Biochemist: A methionine on one of the target's helices sits among the nanobody's CDR2 side chains. What are the molecules around it?

The target, a bacterial GYD family protein: MAVYFITETNTREAMLTVKEAPARSGGVPDLARKHGLEILEWFFTTGEFDFIMKVESPDEESVAVFAMALRRSGNVTVSVLKAYEPSAWAELVGRL

The starting nanobody: EVQLVESGGGLVQAGGSLRLSCVASGITVEKQLLAWYRQPPGNERDWVATIVKEYTEYADSVKGRFTVSRDNAKNTLYLQMNSLEPEDTATYYCWDRFWSIWGQGTLVTVSS

Predicted complex (target, then binder):
Amino acid sequence: MAVYFITETNTREAMLTVKEAPARSGGVPDLARKHGLEILEWFFTTGEFDFIMKVESPDEESVAVFAMALRRSGNVTVSVLKAYEPSAWAELVGRL
Amino acid sequence: EVQLVESGGGLVQAGGSLRLSCVASGITVEKQLLAWYRQPPGNERDWVATIVKEYTEYADSVKGRFTVSRDNAKNTLYLQMNSLEPEDTATYYCWDRFWSIWGQGTLVTVSS
Repeated sequence: MAVYFITETNTREAMLTVKEAPARSGGVPDLARKHGLEILEWFFTTGEFDFIMKVESPDEESVAVFAMALRRSGNVTVSVLKAYEPSAWAELVGRL
Repeated sequence: EVQLVESGGGLVQAGGSLRLSCVASGITVEKQLLAWYRQPPGNERDWVATIVKEYTEYADSVKGRFTVSRDNAKNTLYLQMNSLEPEDTATYYCWDRFWSIWGQGTLVTVSS
């Protein structure tokens, strides 16, 4: 399992999908679980995005599919950041 | 925990006005996509209005009569309903997209 941060920003277009949302989808935590992710923490933010989630995922593909599902179902802007502990980052730097 | 609680429903004469409230906890009305839906007696739940950030959208049947707004300090979403018609009779619900959470609903009855 690895840690990722996922940002969301609501767009105007998100309103266009709302008519059928209650009948067809659960919430974001349910969608994350469907793709094998666990949401550890979440925060509302100031600045360039609205919301950030700290998630655990078994692999990069699961995060990528979850992000695609978020974009499609919510018409939101999504960014995905893989996170590294300082020691793990130092190991990557050691390969240079 | 995430919770939405609607209030302000009641009996009103056709042509009258009501303001519904939806008090939120565990989420912020400033950041989330929130919507009003209504369920007429014996019918399916229909979309009424959506708000996210500065953007609003309305069902054609309520445009010009209904206004969605919020008070960020009270973490409350409002639906101002003017020029009410008997066809507006329904239980009104607020909904949060992120959690997919509904309130318990508030009944609006418009008499002719």

Structural biologist: Every structure and outcome here is a model's prediction, untested by experiment. Numbering runs sequentially along each chain, without an antibody scheme.

Biochemist: In CDR3, F98 touches target V28, F51 and M53, and S100 touches target G26. Is F98L with S100P a gain or a loss?

Structural biologist: A large predicted loss. L98 keeps the backbone hydrogen bond to target V28 and trades M53 for F44, while P100 meets G27. Proline may constrain the loop, but either substitution could be responsible.

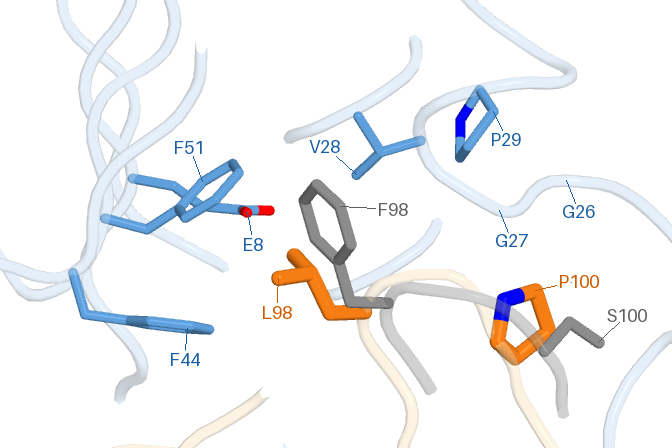
F98L and S100P near target G27, V28, F44 and F51, with old side chains gray, new ones orange and target residues blue. Here and below, any dashes link polar atoms that lie close in one sampled model; some don't hold up in repeat predictions, and the text doesn't count them.

Biochemist: Binder T28 rests on target F44, and Y55 on target R12 and M15. Are T28V and Y55W likely to make it stickier?

Structural biologist: Yes, predicted stickier. Valine stays on F44, and tryptophan adds target N10 and T11. Greater nonpolar coverage may outweigh binder K31's lost bonds to target N10 and D50. This pair enters the parent sequence.

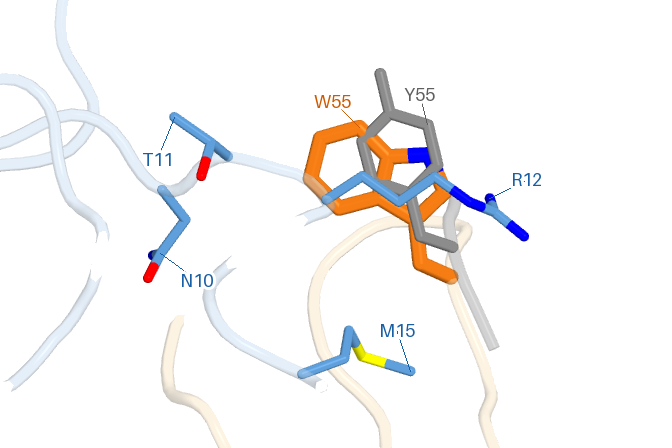
Y55W beside target N10, T11, R12 and M15.

Biochemist: K31 touches target F44 and hydrogen-bonds to T45's backbone; F98 contacts target V28, P29 and F51. Any benefit from K31N with F98Q?

Structural biologist: None; they are a major predicted liability. No reliable pose emerges. Shortening the lysine or putting an amide against nonpolar residues could each explain it.

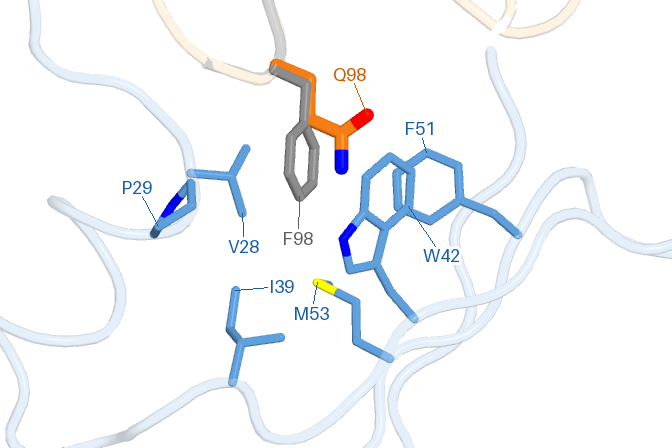
F98Q overlaid on the parent's pose, near target V28, P29 and F51.

Biochemist: F98 has those same partners, and S100 touches target G26 and bonds to S25's backbone. With F98Y and S100D, should we expect improvement?

Structural biologist: No, expect a decline. Y98 loses target P29, and D100 bonds to G26's backbone instead. The added hydroxyl or charge may be costly to bury.

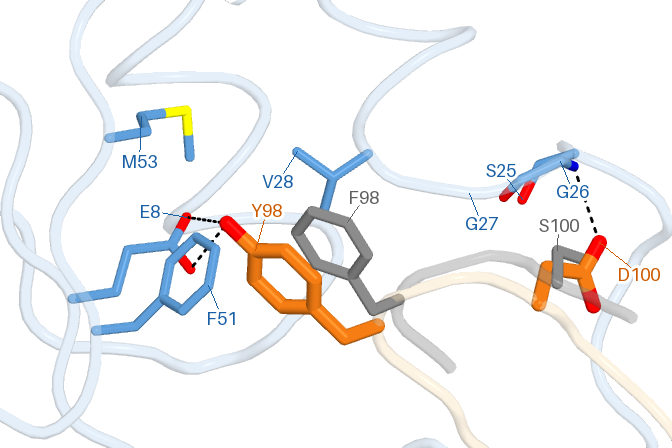
F98Y and S100D near target S25, G26, V28 and F51.

Biochemist: Q32 lies against target F44, and T50 against target M15. Is Q32E with T50L an improvement or a regression?

Structural biologist: A predicted regression. L50 adds target V18, but binder R97 loses its bond to target G74. E32 stays on F44, perhaps an uncomfortable neighbour for a charge.

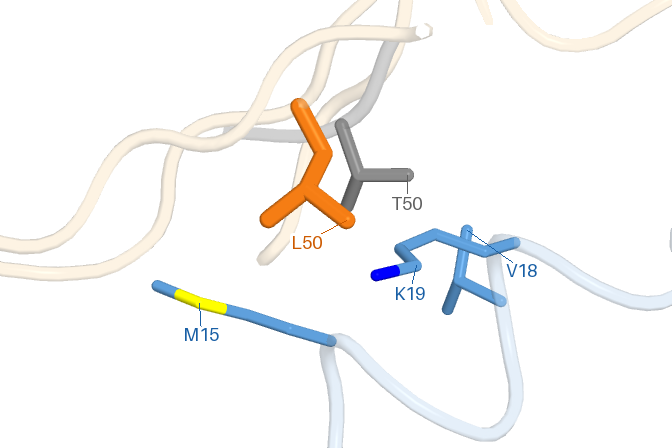
T50L beside target M15, V18 and K19.

Biochemist: R97 hydrogen-bonds to target N10 and G74's backbone. Replacing it and Q32, on target F44, is Q32D with R97W a gain or a loss?

Structural biologist: A heavy predicted loss. The pose shifts: W97 lands on target F44 and F51, D32 moves to target W42, and binder V28 and K31 leave F44. The bulky ring may displace CDR1.

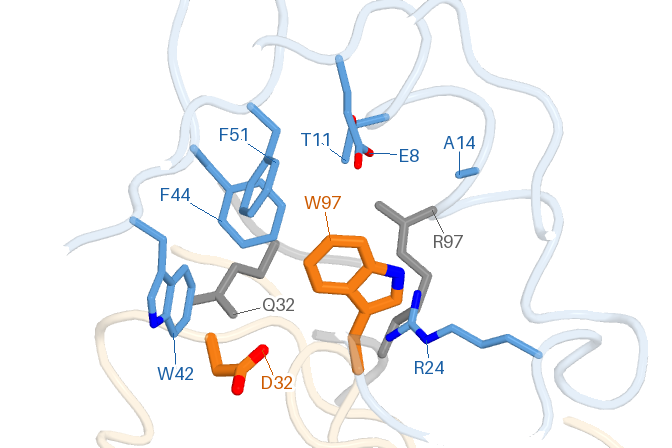
R97W and Q32D near target W42, F44 and F51.

Biochemist: Would F98H alone, at the contact with target V28, P29 and F51, be stickier?

Structural biologist: No, predicted far less sticky. The nanobody sits differently, and H98 makes no consistent contact. A polar ring probably suits this greasy patch poorly.

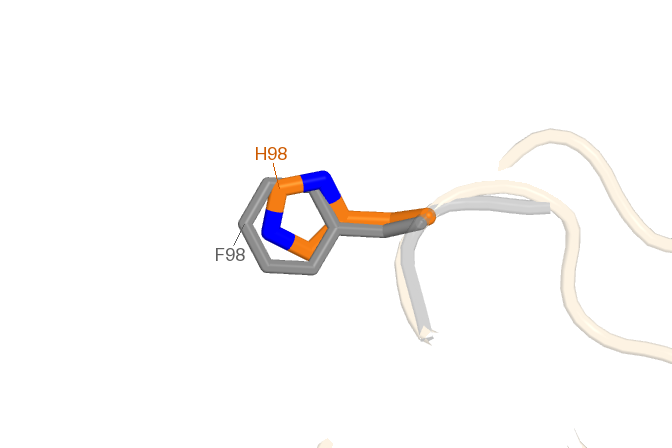
F98H with the parent overlaid on the new pose, and no target residue near enough to draw.

Biochemist: Any benefit from Q32Y, where glutamine touches target F44?

Structural biologist: None; it's a predicted liability. Tyrosine reaches target F51 as well as F44, so the contacts don't explain the decline.

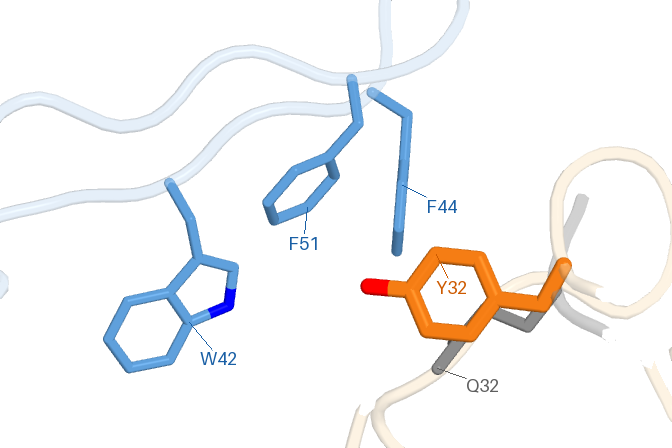
Q32Y near target W42, F44 and F51.

Biochemist: K31 meets target F44 and T45, and T50 meets target M15. Should we expect improvement from K31R with T50E?

Structural biologist: No, expect a decline. R31 bonds to target N10, T45 and G47 and forms a salt bridge with target D50. But E50 sits against target M15 and V18, where burying a charge could cancel those gains.

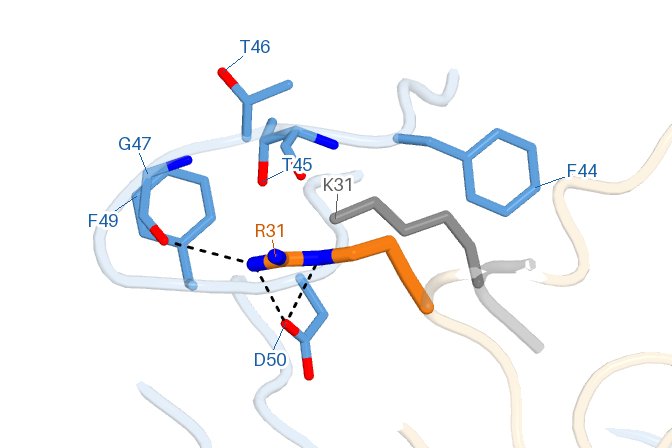
K31R near target T45, T46, G47 and D50.

Biochemist: Consider Q32, on target F44, and F98, on target V28, P29 and F51. Is Q32S with F98M an improvement or a regression?

Structural biologist: A predicted improvement, so both join the parent sequence. S32 only grazes target N10 and F44, while M98 keeps V28, F51 and the backbone bond. Binder I27 gains target F44, and K31 regains target N10. A smaller residue may let CDR1 settle, or flexible methionine may fit better.

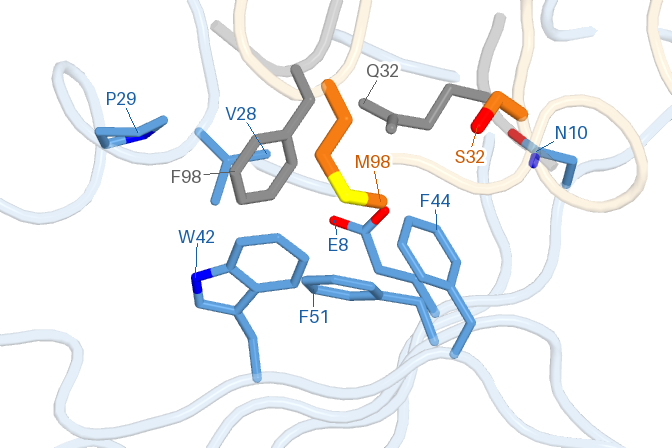
F98M and Q32S near target N10, V28, F44 and F51.

Biochemist: S32 brushes target N10 and F44, and L33 rests on target A14 and V18. Is S32K with L33I a gain or a loss?

Structural biologist: A large predicted loss, with no trustworthy pose. Lysine may be too long here, or isoleucine's branching may fit the helix poorly.

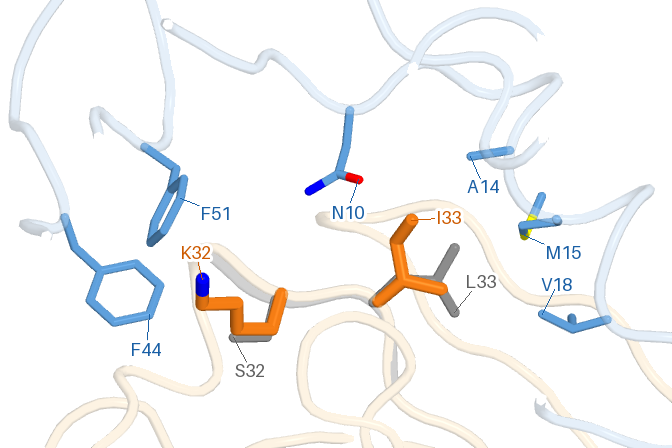
L33I and S32K overlaid on the parent's pose, near target A14, V18 and F44.

Biochemist: E57 touches target M15, and M98 target V28 and F51. Are E57F and M98Y likely to make it stickier?

Structural biologist: No, predicted much less sticky. F57 stays on M15, while Y98 exchanges F51 for target E8. Both designs with Y98 decline, which casts suspicion on tyrosine without isolating it.

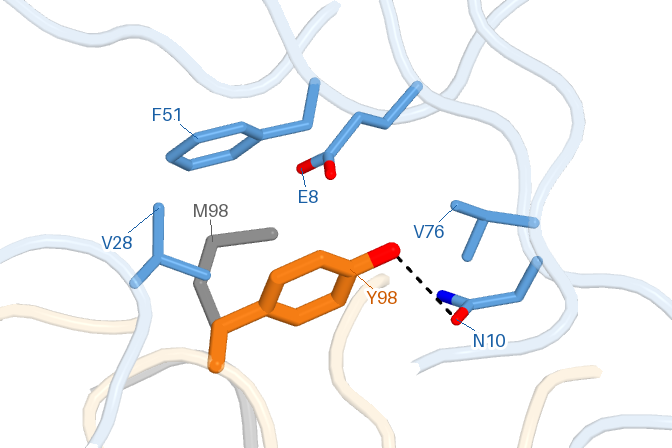
M98Y near target E8, V28 and F51.

Biochemist: Any benefit from S32G with L33F, replacing the light touch on target N10 and F44 and the contact with A14 and V18?

Structural biologist: None; a severe predicted liability. F33 adds target N10 and M15, and G32 leaves F44. Binder K31 and K53 both lose N10, suggesting crowding by the ring or a loop loosened by glycine.

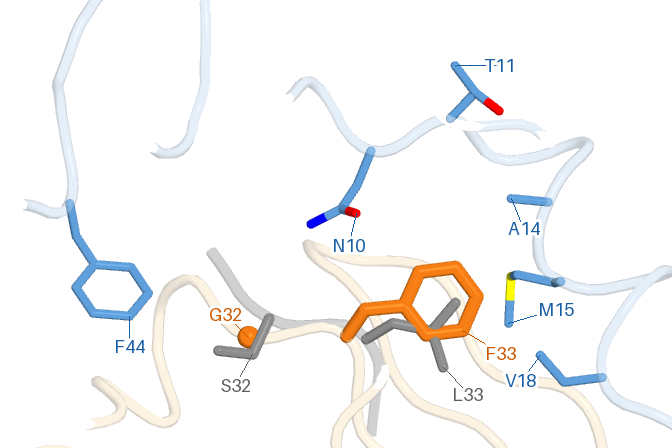
L33F and S32G near target N10, A14, M15 and V18.

Biochemist: L33 covers target A14 and V18; R97 bonds to target N10 and G74. Should we expect improvement from L33T with R97Y?

Structural biologist: No, expect a decline. T33 scarcely reaches the helix, and Y97 bonds to target S73 instead. Both weaker packing and lost hydrogen bonds could contribute.

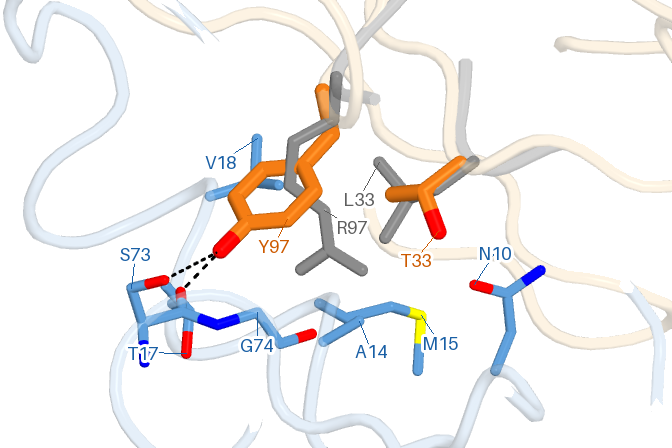
R97Y and L33T near target A14, V18, S73 and G74.

Biochemist: T50 touches target M15. Is T50V alone an improvement or a regression?

Structural biologist: A predicted improvement, and it enters the parent sequence. Swapping hydroxyl for methyl adds target V18, although binder W95 loses V18 and R97 loses its G74 bond. Leucine and glutamate also reach V18, so valine's compact, nonpolar shape probably matters more than that contact alone.

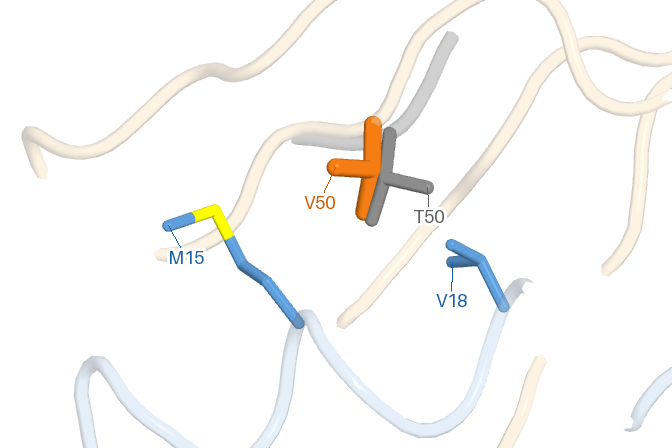
T50V beside target M15 and V18.

Biochemist: R97 now forms a salt bridge with target E8 and touches T17, while S100 touches target G26. Is R97Y with S100R a gain or a loss?

Structural biologist: A large predicted loss. R100 takes over E8, and Y97 moves to target A14, N75 and V76. Binder M98 loses target V28, backbone bond included, so CDR3 seems pulled out of place.

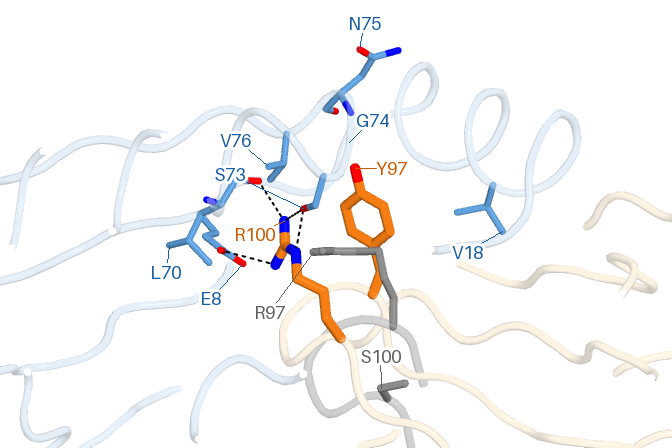
R97Y and S100R near target E8, S73, N75 and V76.

Biochemist: Which design is best overall?

Structural biologist: The one carrying T28V, Q32S, T50V, Y55W and F98M. It is predicted to bind far better than the start, with a confidently modelled interface.

Its sequence: EVQLVESGGGLVQAGGSLRLSCVASGIVVEKSLLAWYRQPPGNERDWVAVIVKEWTEYADSVKGRFTVSRDNAKNTLYLQMNSLEPEDTATYYCWDRMWSIWGQGTLVTVSS

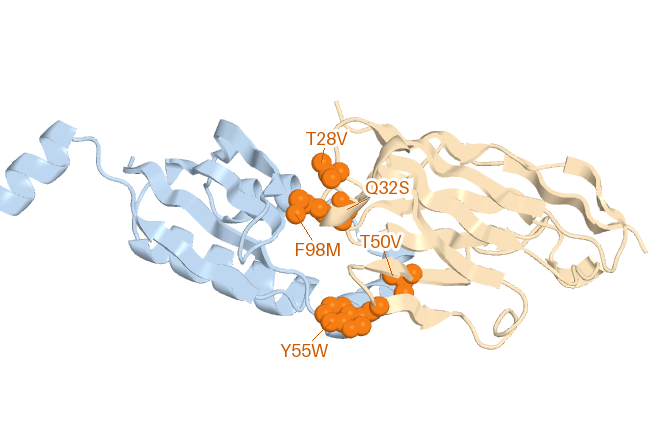
The final complex, with target pale blue, binder pale orange and substituted side chains as orange spheres.

Biochemist: What does this target want from a binder?

Structural biologist: The predictions favor nonpolar cover for target A14, M15 and V18, from binder L33, compact V50 and broad W55. Across the site, they favor binder I27 and V28 on target F44, a small residue at 32, and M98 against target V28 and F51 with its backbone bond intact, beside W99 on target W42. Binder K31 and K53 pair with target D50, and R97 with target E8.

They disfavor polar side chains at 98, bulk or charge at 32, aromatics at 97, and replacing L33 or S100, though much of that evidence comes from paired substitutions. Extra contacts alone do not ensure better predicted binding.